The target is an RNA-binding protein from Methanobacteriales.

Target sequence: MIHNISYRLMVYGTEDEEKVIEALRNVIPGATPERESAEGYHGNPITVLRGRLDRRRSLREFMEKFTEVFRGRMDELEDRFDENGNLFLRLDKQKALEGVWEPVRHGDAIHLKIKVEAYPAKREVAVENIRKILE

Starting binder sequence: NFDFKELIKDDVKEAMLPFGEKDKKKGEKEALKEINKAAKKNPDDPVKLLFIAQKIIDKYEKKLEKLAQ

Modelled complex:
């Protein structure tokens, strides 16, 4: 169904990093992100959490929840595919902490880049493959 | 040590995907131009640049949403 998922999210200095990782794990169970921090805002650090998911079992688990959440909602996703068959999805970070997958276009989010299995690797093929899954 | 250049390019592309081809190209160009200016002012702090880039991208995305409505 998909080849891999790259994910990224931010931890701002006012946030509890453990809760931000909990939000991430509600989307990608068992995620062990790499982290890098900066202190460019007068002792108010920003941490980037990022990673890549390419293990078959983990991708299957993600796709089971993704399908459950987005079944019948393909119209919310159709304009998030690039020319190479990547589906870009931002999920609200605070809703994710509550276990709710809410797609957003702005603000503080979990950023997902999902490489959809498509042969050839073109937008129209990836869109159709996801549409069939979500029917 | 992360290379955030690819993340920033992906973030710009993603934000502009919903818009028509002309608006998408304009938004990508303008966002990247402003982000490149910020990168010159912050050459040694890639995490800070990613944060600044996110704010710039959100600004242009919102502008395009208003024009597309």
């Amino acid at each position: 169904m998909i080849h891999n998922i790259s994910y990224r999210l931010m931890v701002y200095g006012t946030e509890d990093e453990e809760k931000v990782i909990e939000a991430l794990r509600n989307v990608i169970p068992g995620a062990t992100p790499e982290r890098e921090s900066a202190e460019g805002y007068h002792g108010n650090p920003i941490t980037v959490l990022r990673g890549r998911l390419d293990r078959r079992r983990s991708l299957r688990e993600f796709m089971e929840k993704f399908t459950e959440v987005f079944r019948g909602r393909m119209d919310e996703l159709e304009d998030r595919f690039d020319e190479n068959g990547n589906l870009f999805l931002r999920l609200d970070k605070q809703k994710a902490l509550e276990g709710v997958w809410e797609p957003v276009r702005h603000g503080d989010a979990i950023h997902l880049k999902i490489k959809v299995e498509a042969y050839p690797a073109k937008r129209e093929v990836a869109v159709e493959n996801i549409r069939k899954i979500l029917e | 040590n992360f290379d955030f250049k690819e993340l920033i390019k992906d973030d710009v592309k993603e934000a502009m995907l919903p818009f028509g081809e002309k608006d998408k190209k304009k938004g990508e160009k303008e966002a990247l131009k402003e982000i490149n200016k910020a990168a010159k002012k912050n050459p040694d702090d890639p995490v800070k640049l990613l944060f600044i880039a996110q704010k710039i991208i959100d600004k242009y995305e919102k502008k395009l949403e208003k024009l597309a409505q």

All structures and binding effects here are model predictions, so experiments might show something different.

In helix 1 of the starting binder, the first template, E14 lies against target F88 and forms a salt bridge with target R90. Does E14L make the binder stickier? No, it is predicted to be far less sticky, and the template stays. Leucine touches both residues but cannot pair with arginine's positive charge, which probably explains the loss.

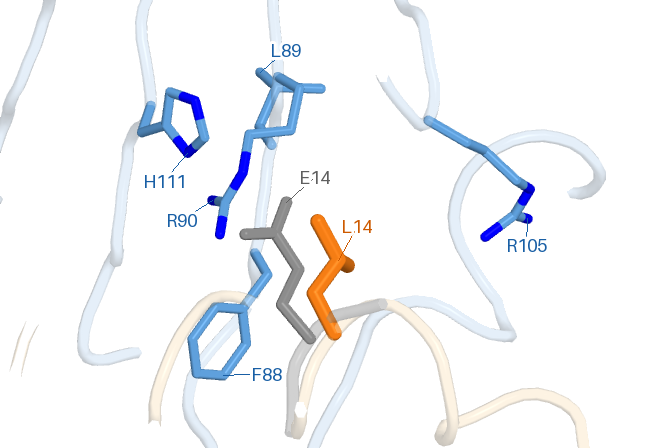
E14L beside target F88 and R90, with the old side chain gray, the new one orange and target residues blue. The close-ups each come from a single predicted structure, whose polar contacts are dashed; the text follows the consensus of the predictions, so the two can differ.

Binder I57, in helix 3, has no steady target contact. Is I57V beneficial, detrimental or neutral? Neutral in the prediction, so it is not kept. The smaller valine only grazes target R90, suggesting that this position contributes little.

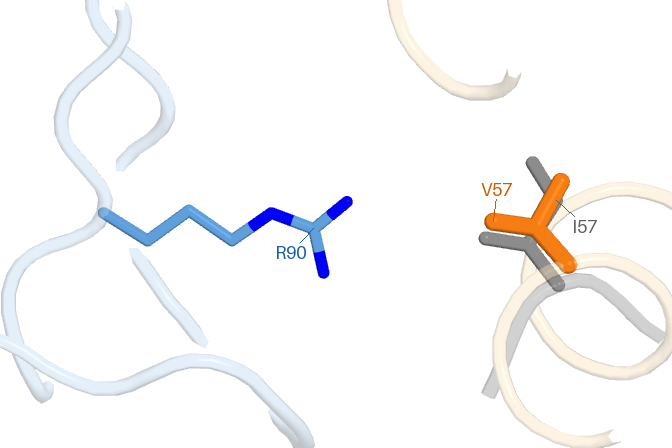
I57V near target R90.

Binder F4 rests on target E36 and V48, binder L17 nestles among target R80, F81, D82 and F88, and binder loop residue P18 brushes target D79 and R105. Are F4Y, L17I and P18G together bad news? Yes, predicted binding suffers, and the template stands. Tyrosine hydrogen-bonds to E36 but leaves V48, isoleucine keeps leucine's partners, and glycine loses R105. The blame cannot be assigned to any one substitution.

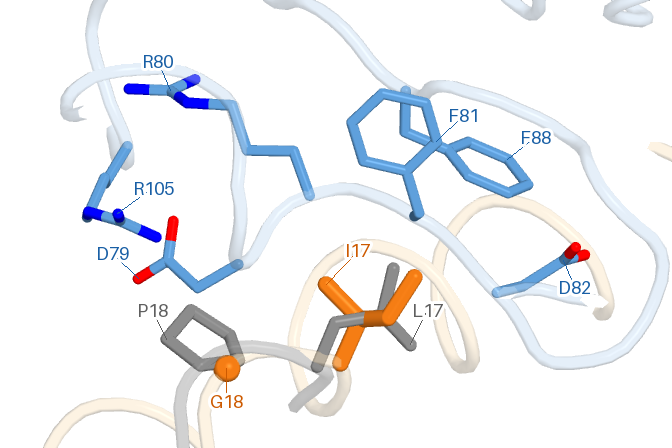
L17I and P18G with target D79, R80, F81, D82, F88 and R105.

Any binding penalty from L17K, which replaces the helix 1 leucine lying against target R80, F81, D82 and F88? Yes, a large predicted penalty, so leucine stays. Lysine hydrogen-bonds to the F81 backbone but gives up the packing, and binder K13 no longer rests on D82. A charged tip seems a poor replacement for a nonpolar side chain here.

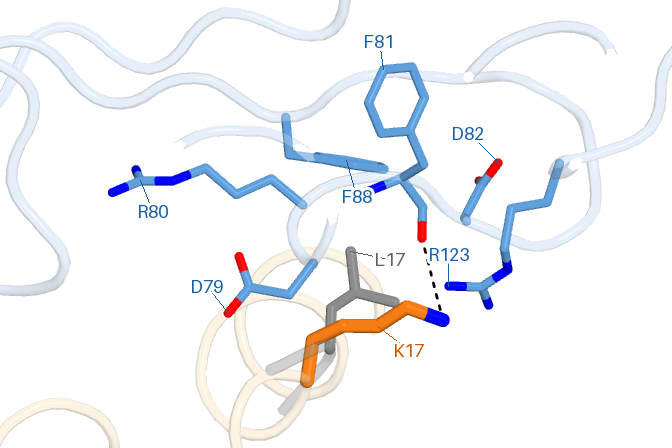
L17K among target R80, F81, D82 and F88.

Binder E14 touches target F88 and pairs with target R90. Does shortening it with E14D make the binder stickier? Yes, it is predicted to be stickier, and this mutant becomes the template. Aspartate preserves both interactions, while binder K13 gains a salt bridge to target E83. The shorter acid may let helix 1 settle more favorably without sacrificing the charge.

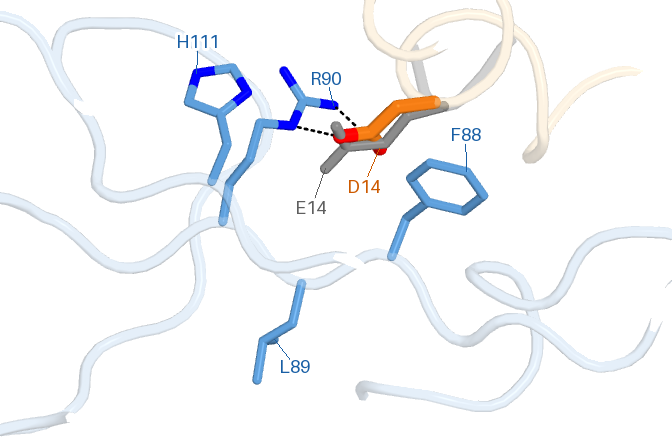
E14D beside target F88 and R90.

Binder L17 occupies the patch around target F81 and F88, K24 in binder helix 2 grazes target E83, and E65 in helix 3 hydrogen-bonds to target H106. Is combining L17M, K24R and E65L beneficial, detrimental or neutral? Strongly detrimental to modelled binding, so none is kept. Methionine retains leucine's partners, arginine finds no steady contact, and L65 loses the hydrogen bond as binder K62 also leaves H106. Either the looser hold on H106 or methionine's different shape could contribute.

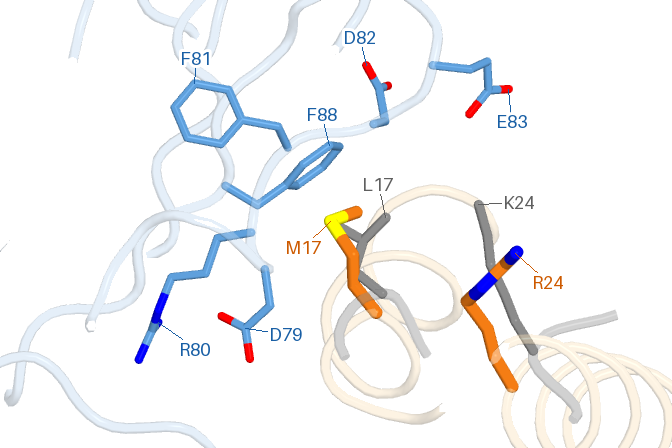
L17M and K24R with target F81, D82, E83 and F88.

Binder F2 lies across target E34, R35, E36, V48 and R50, while binder L17 meets the target's F88 patch and binder K62 touches target H106. Do F2Y, L17F and K62I spell bad news? Yes, predicted binding suffers badly, and the template is unchanged. Tyrosine trades its broad packing for target S6 and a backbone hydrogen bond with R50, F17 adds target D79, and I62 loses H106. Binder L50 also leaves target R8 and M10, suggesting a wider disturbance of the fit.

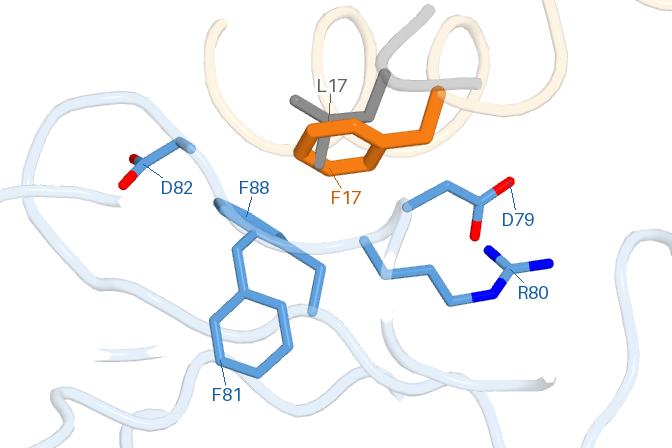
L17F among target D79, R80, F81, D82 and F88.

Binder E65 hydrogen-bonds to target H106. Any penalty from E65T? None is predicted, and no bonus either, so glutamate stays. Threonine makes no steady contact, and binder K62 slips off H106 too. These contacts appear dispensable, which makes their loss a less likely explanation for the earlier mutant containing E65L.

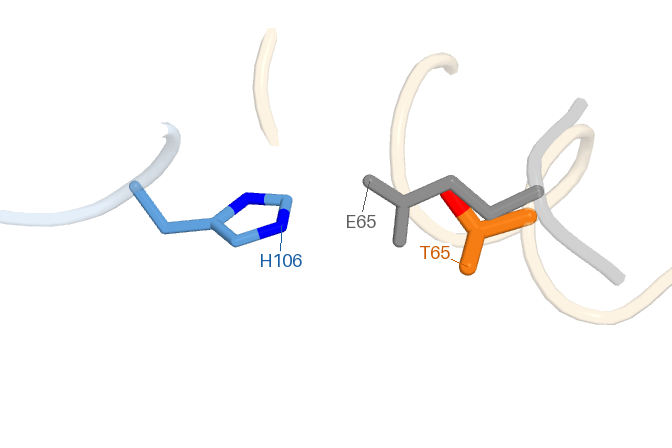
E65T near target H106.

In helix 3, binder K48 lightly touches target A38, E39 and Y41. Does K48R make the binder stickier? No, it is about equally sticky in the model and is not adopted. Arginine skims target E39, G40 and Y41, and binder E61 picks up target R105. One positive side chain seems as good as the other at this edge.

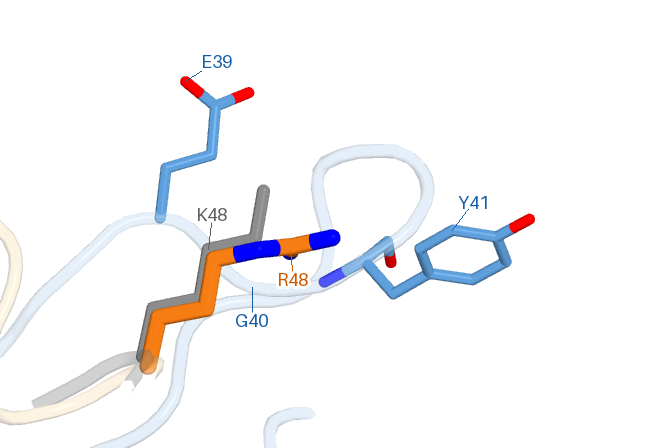
K48R beside target E39, G40 and Y41.

In the template carrying D14, binder L17 still sits against target R80, F81, D82 and F88. Is L17K beneficial, detrimental or neutral in this setting? Strongly detrimental by prediction, so it is dropped. This time lysine keeps all of leucine's partners, although binder K13 again loses its packing against D82, and binder F2 and L7 shed contacts too. Touching the same residues is apparently not enough, perhaps because partly burying a charge is costly.

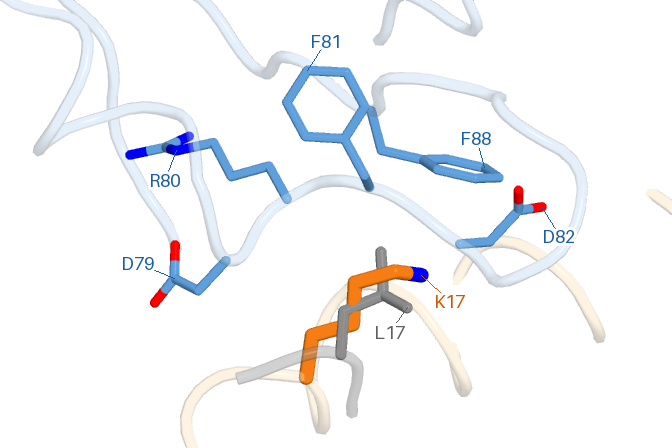
L17K with target D79, R80, F81, D82 and F88.

Binder D11, in helix 1, forms a salt bridge with target R8 and a hydrogen bond with target H111. Is D11Y bad news? Yes, computed binding falls sharply, and aspartate stays. Tyrosine leans on R8 but makes neither polar interaction, and binder D14 loses its packing against target R90. A bulky neutral ring probably cannot serve this charged site.

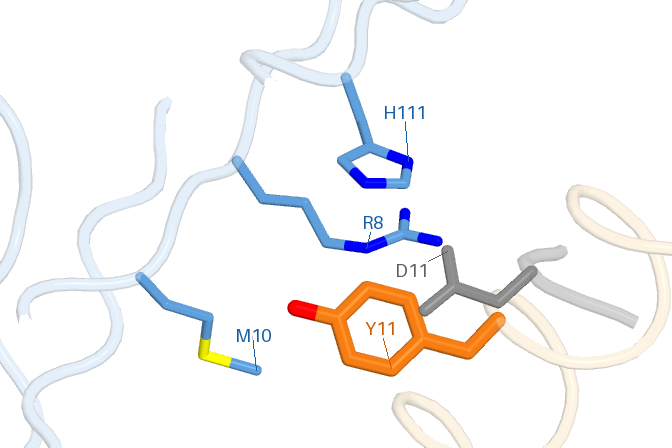
D11Y beside target R8, M10 and H111.

Binder E61, in helix 3, forms a salt bridge with target R90 and touches target H106. Any penalty from E61A? None; it is a predicted bonus, and this mutant becomes the template. Alanine only brushes H106, but binder D58 now rests against that histidine and hydrogen-bonds to the backbone of target G107. Trimming the side chain may let D58 approach, while R90 already has a partner in binder D14.

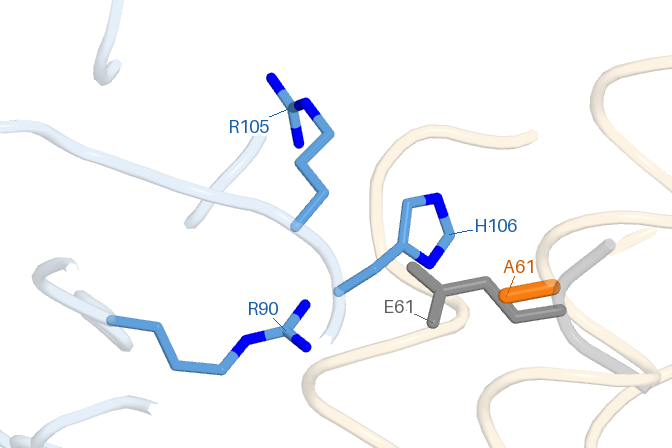
E61A with target R90, R105 and H106.

Along binder helix 3, P46 grazes target E36, I52 rests on target Y41, and E65 hydrogen-bonds to target H106. Do P46I, I52R and E65P make the binder stickier? No, it is expected to be far less sticky, and all three are discarded. None of the new residues holds a steady target contact. Since E65T is tolerated, proline's tendency to break helices is a plausible cause, though it is not tested alone.

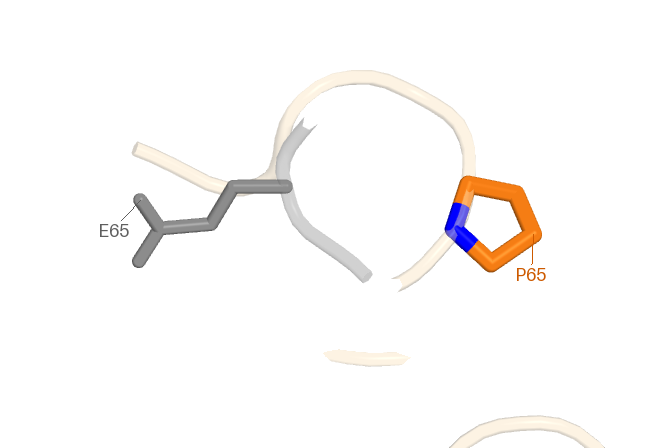
E65P, with the old binder laid onto the new pose and no target residue close enough to draw.

Binder P18 lies in a loop against target R105. Is P18R beneficial, detrimental or neutral? Neutral for predicted binding, so proline remains. Arginine touches target D79 as well as R105, but brings its positive charge close to that of R105. Repulsion may cancel the value of the added contact.

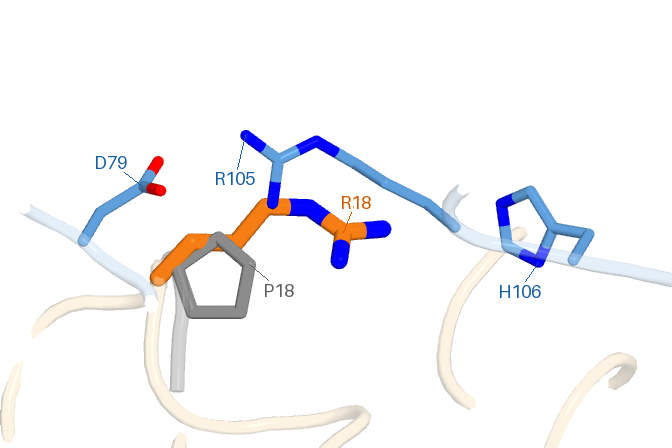
P18R near target D79, R105 and H106.

In binder helix 3, V47 contacts target E36, A38, I46 and V48; F51 contacts target Y12, Y41 and I46; and Q54 skims target R8, R90 and H111. Are V47I, F51H and Q54M bad news? No, good news: predicted binding rises, making this mutant the template. Isoleucine additionally reaches target S37, histidine leaves Y41 but hydrogen-bonds to Y12, and methionine settles on target M10. Fuller coverage of this largely nonpolar strand surface may explain the gain, which belongs to the three together.

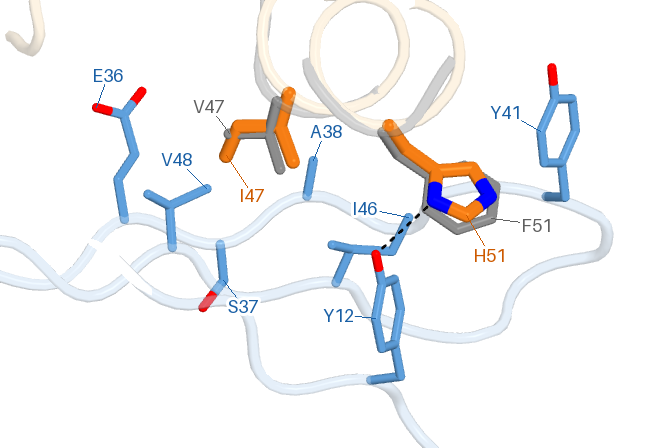
V47I and F51H with target Y12, E36, S37, A38, Y41, I46 and V48.

Binder D14 pairs with target R90, binder L17 fills the patch by target F88, and binder L50 lies on target R8, M10 and V48. Any penalty from D14E, L17K and L50I together? Yes, a large predicted one, and the template holds. The model cannot place this mutant reliably, so its contacts are unknown. Earlier results make both L17K and the return to glutamate likely contributors, while the effect of L50I remains open.

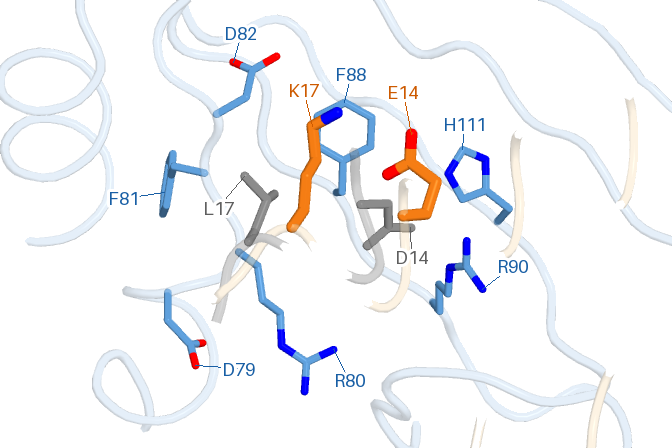
L17K and D14E with target F81, D82, F88 and R90.

Binder L7, in helix 1, touches target R8, whereas I52 and L67 in helix 3 have no steady target contact in this template. Do L7P, I52E and L67A make the binder stickier? No, it is modelled as about equally sticky, and they are not carried forward. Proline just reaches target R8 and R50, glutamate hydrogen-bonds to target Y41, and alanine stays off the interface. Binder F4 loses target E36, so small gains and losses may balance.

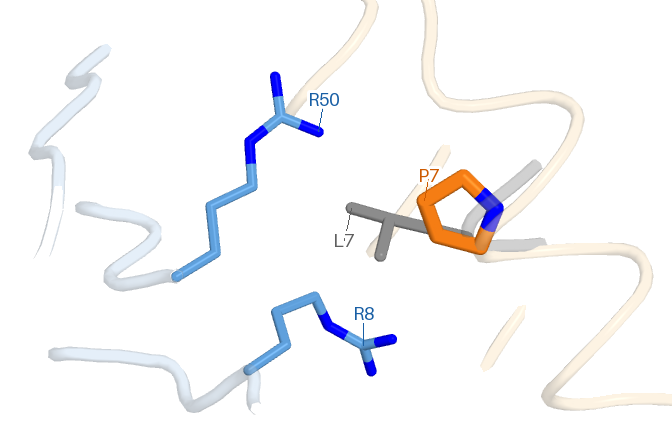
L7P near target R8 and R50.

Binder D11 pairs with target R8 and hydrogen-bonds to target H111. Is the similarly sized amide of D11N beneficial, detrimental or neutral? Strongly detrimental in the prediction, so aspartate is retained. Asparagine hydrogen-bonds to both partners but cannot form the salt bridge, and binder F4, D14 and L50 each lose some packing. Together with D11Y, this suggests that the negative charge itself matters.

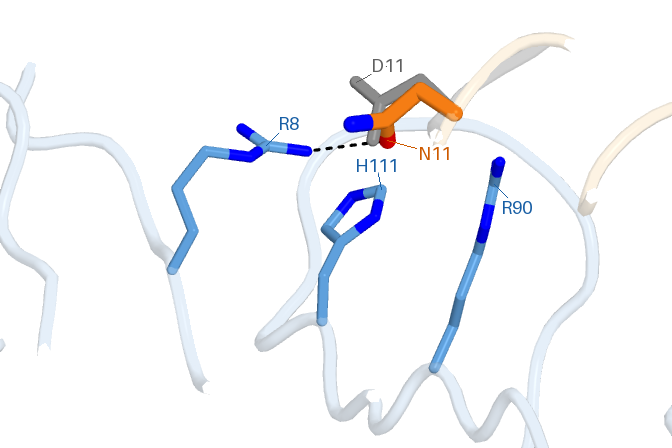
D11N beside target R8, R90 and H111.

The best design carries E14D, V47I, F51H, Q54M and E61A, and is predicted to bind far better than the starting binder.

Its sequence: NFDFKELIKDDVKDAMLPFGEKDKKKGEKEALKEINKAAKKNPDDPIKLLHIAMKIIDKYAKKLEKLAQ

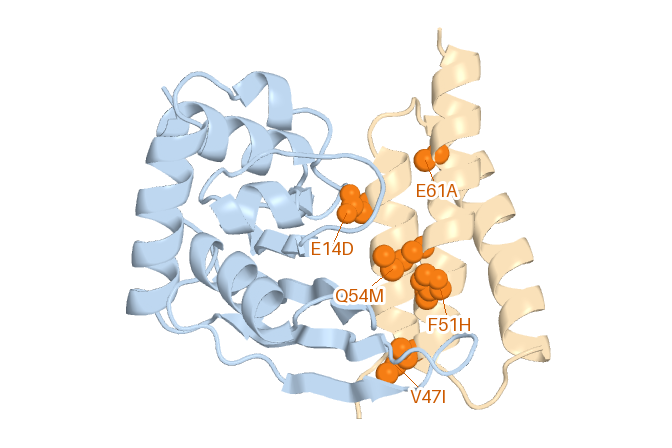
The final complex, with the target pale blue, the binder pale orange and the substituted side chains as orange spheres.

Against this target, the predictions favor short acidic side chains on binder helix 1: aspartate at 11 for target R8 and H111, and aspartate at 14 for target R90. Binder D10 and K13 add salt bridges to target K113, D82 and E83, though neither is varied. Position 17 favors leucine against target R80, F81, D82 and F88. Lysine there is costly on its own, while isoleucine, methionine and phenylalanine appear only in combinations that fare worse.

On the target's strands, the favored design keeps binder F2, F4 and L50 as nonpolar contacts, and combines I47, H51 and M54 to cover target I46, V48 and M10 and hydrogen-bond to target Y12. Near target H106 and G107, the predictions favor a small residue at binder position 61, with D58 making the contact. They argue against removing the charge at 11 or 14, adding a positive one at 17 and, less certainly, placing proline late in helix 3.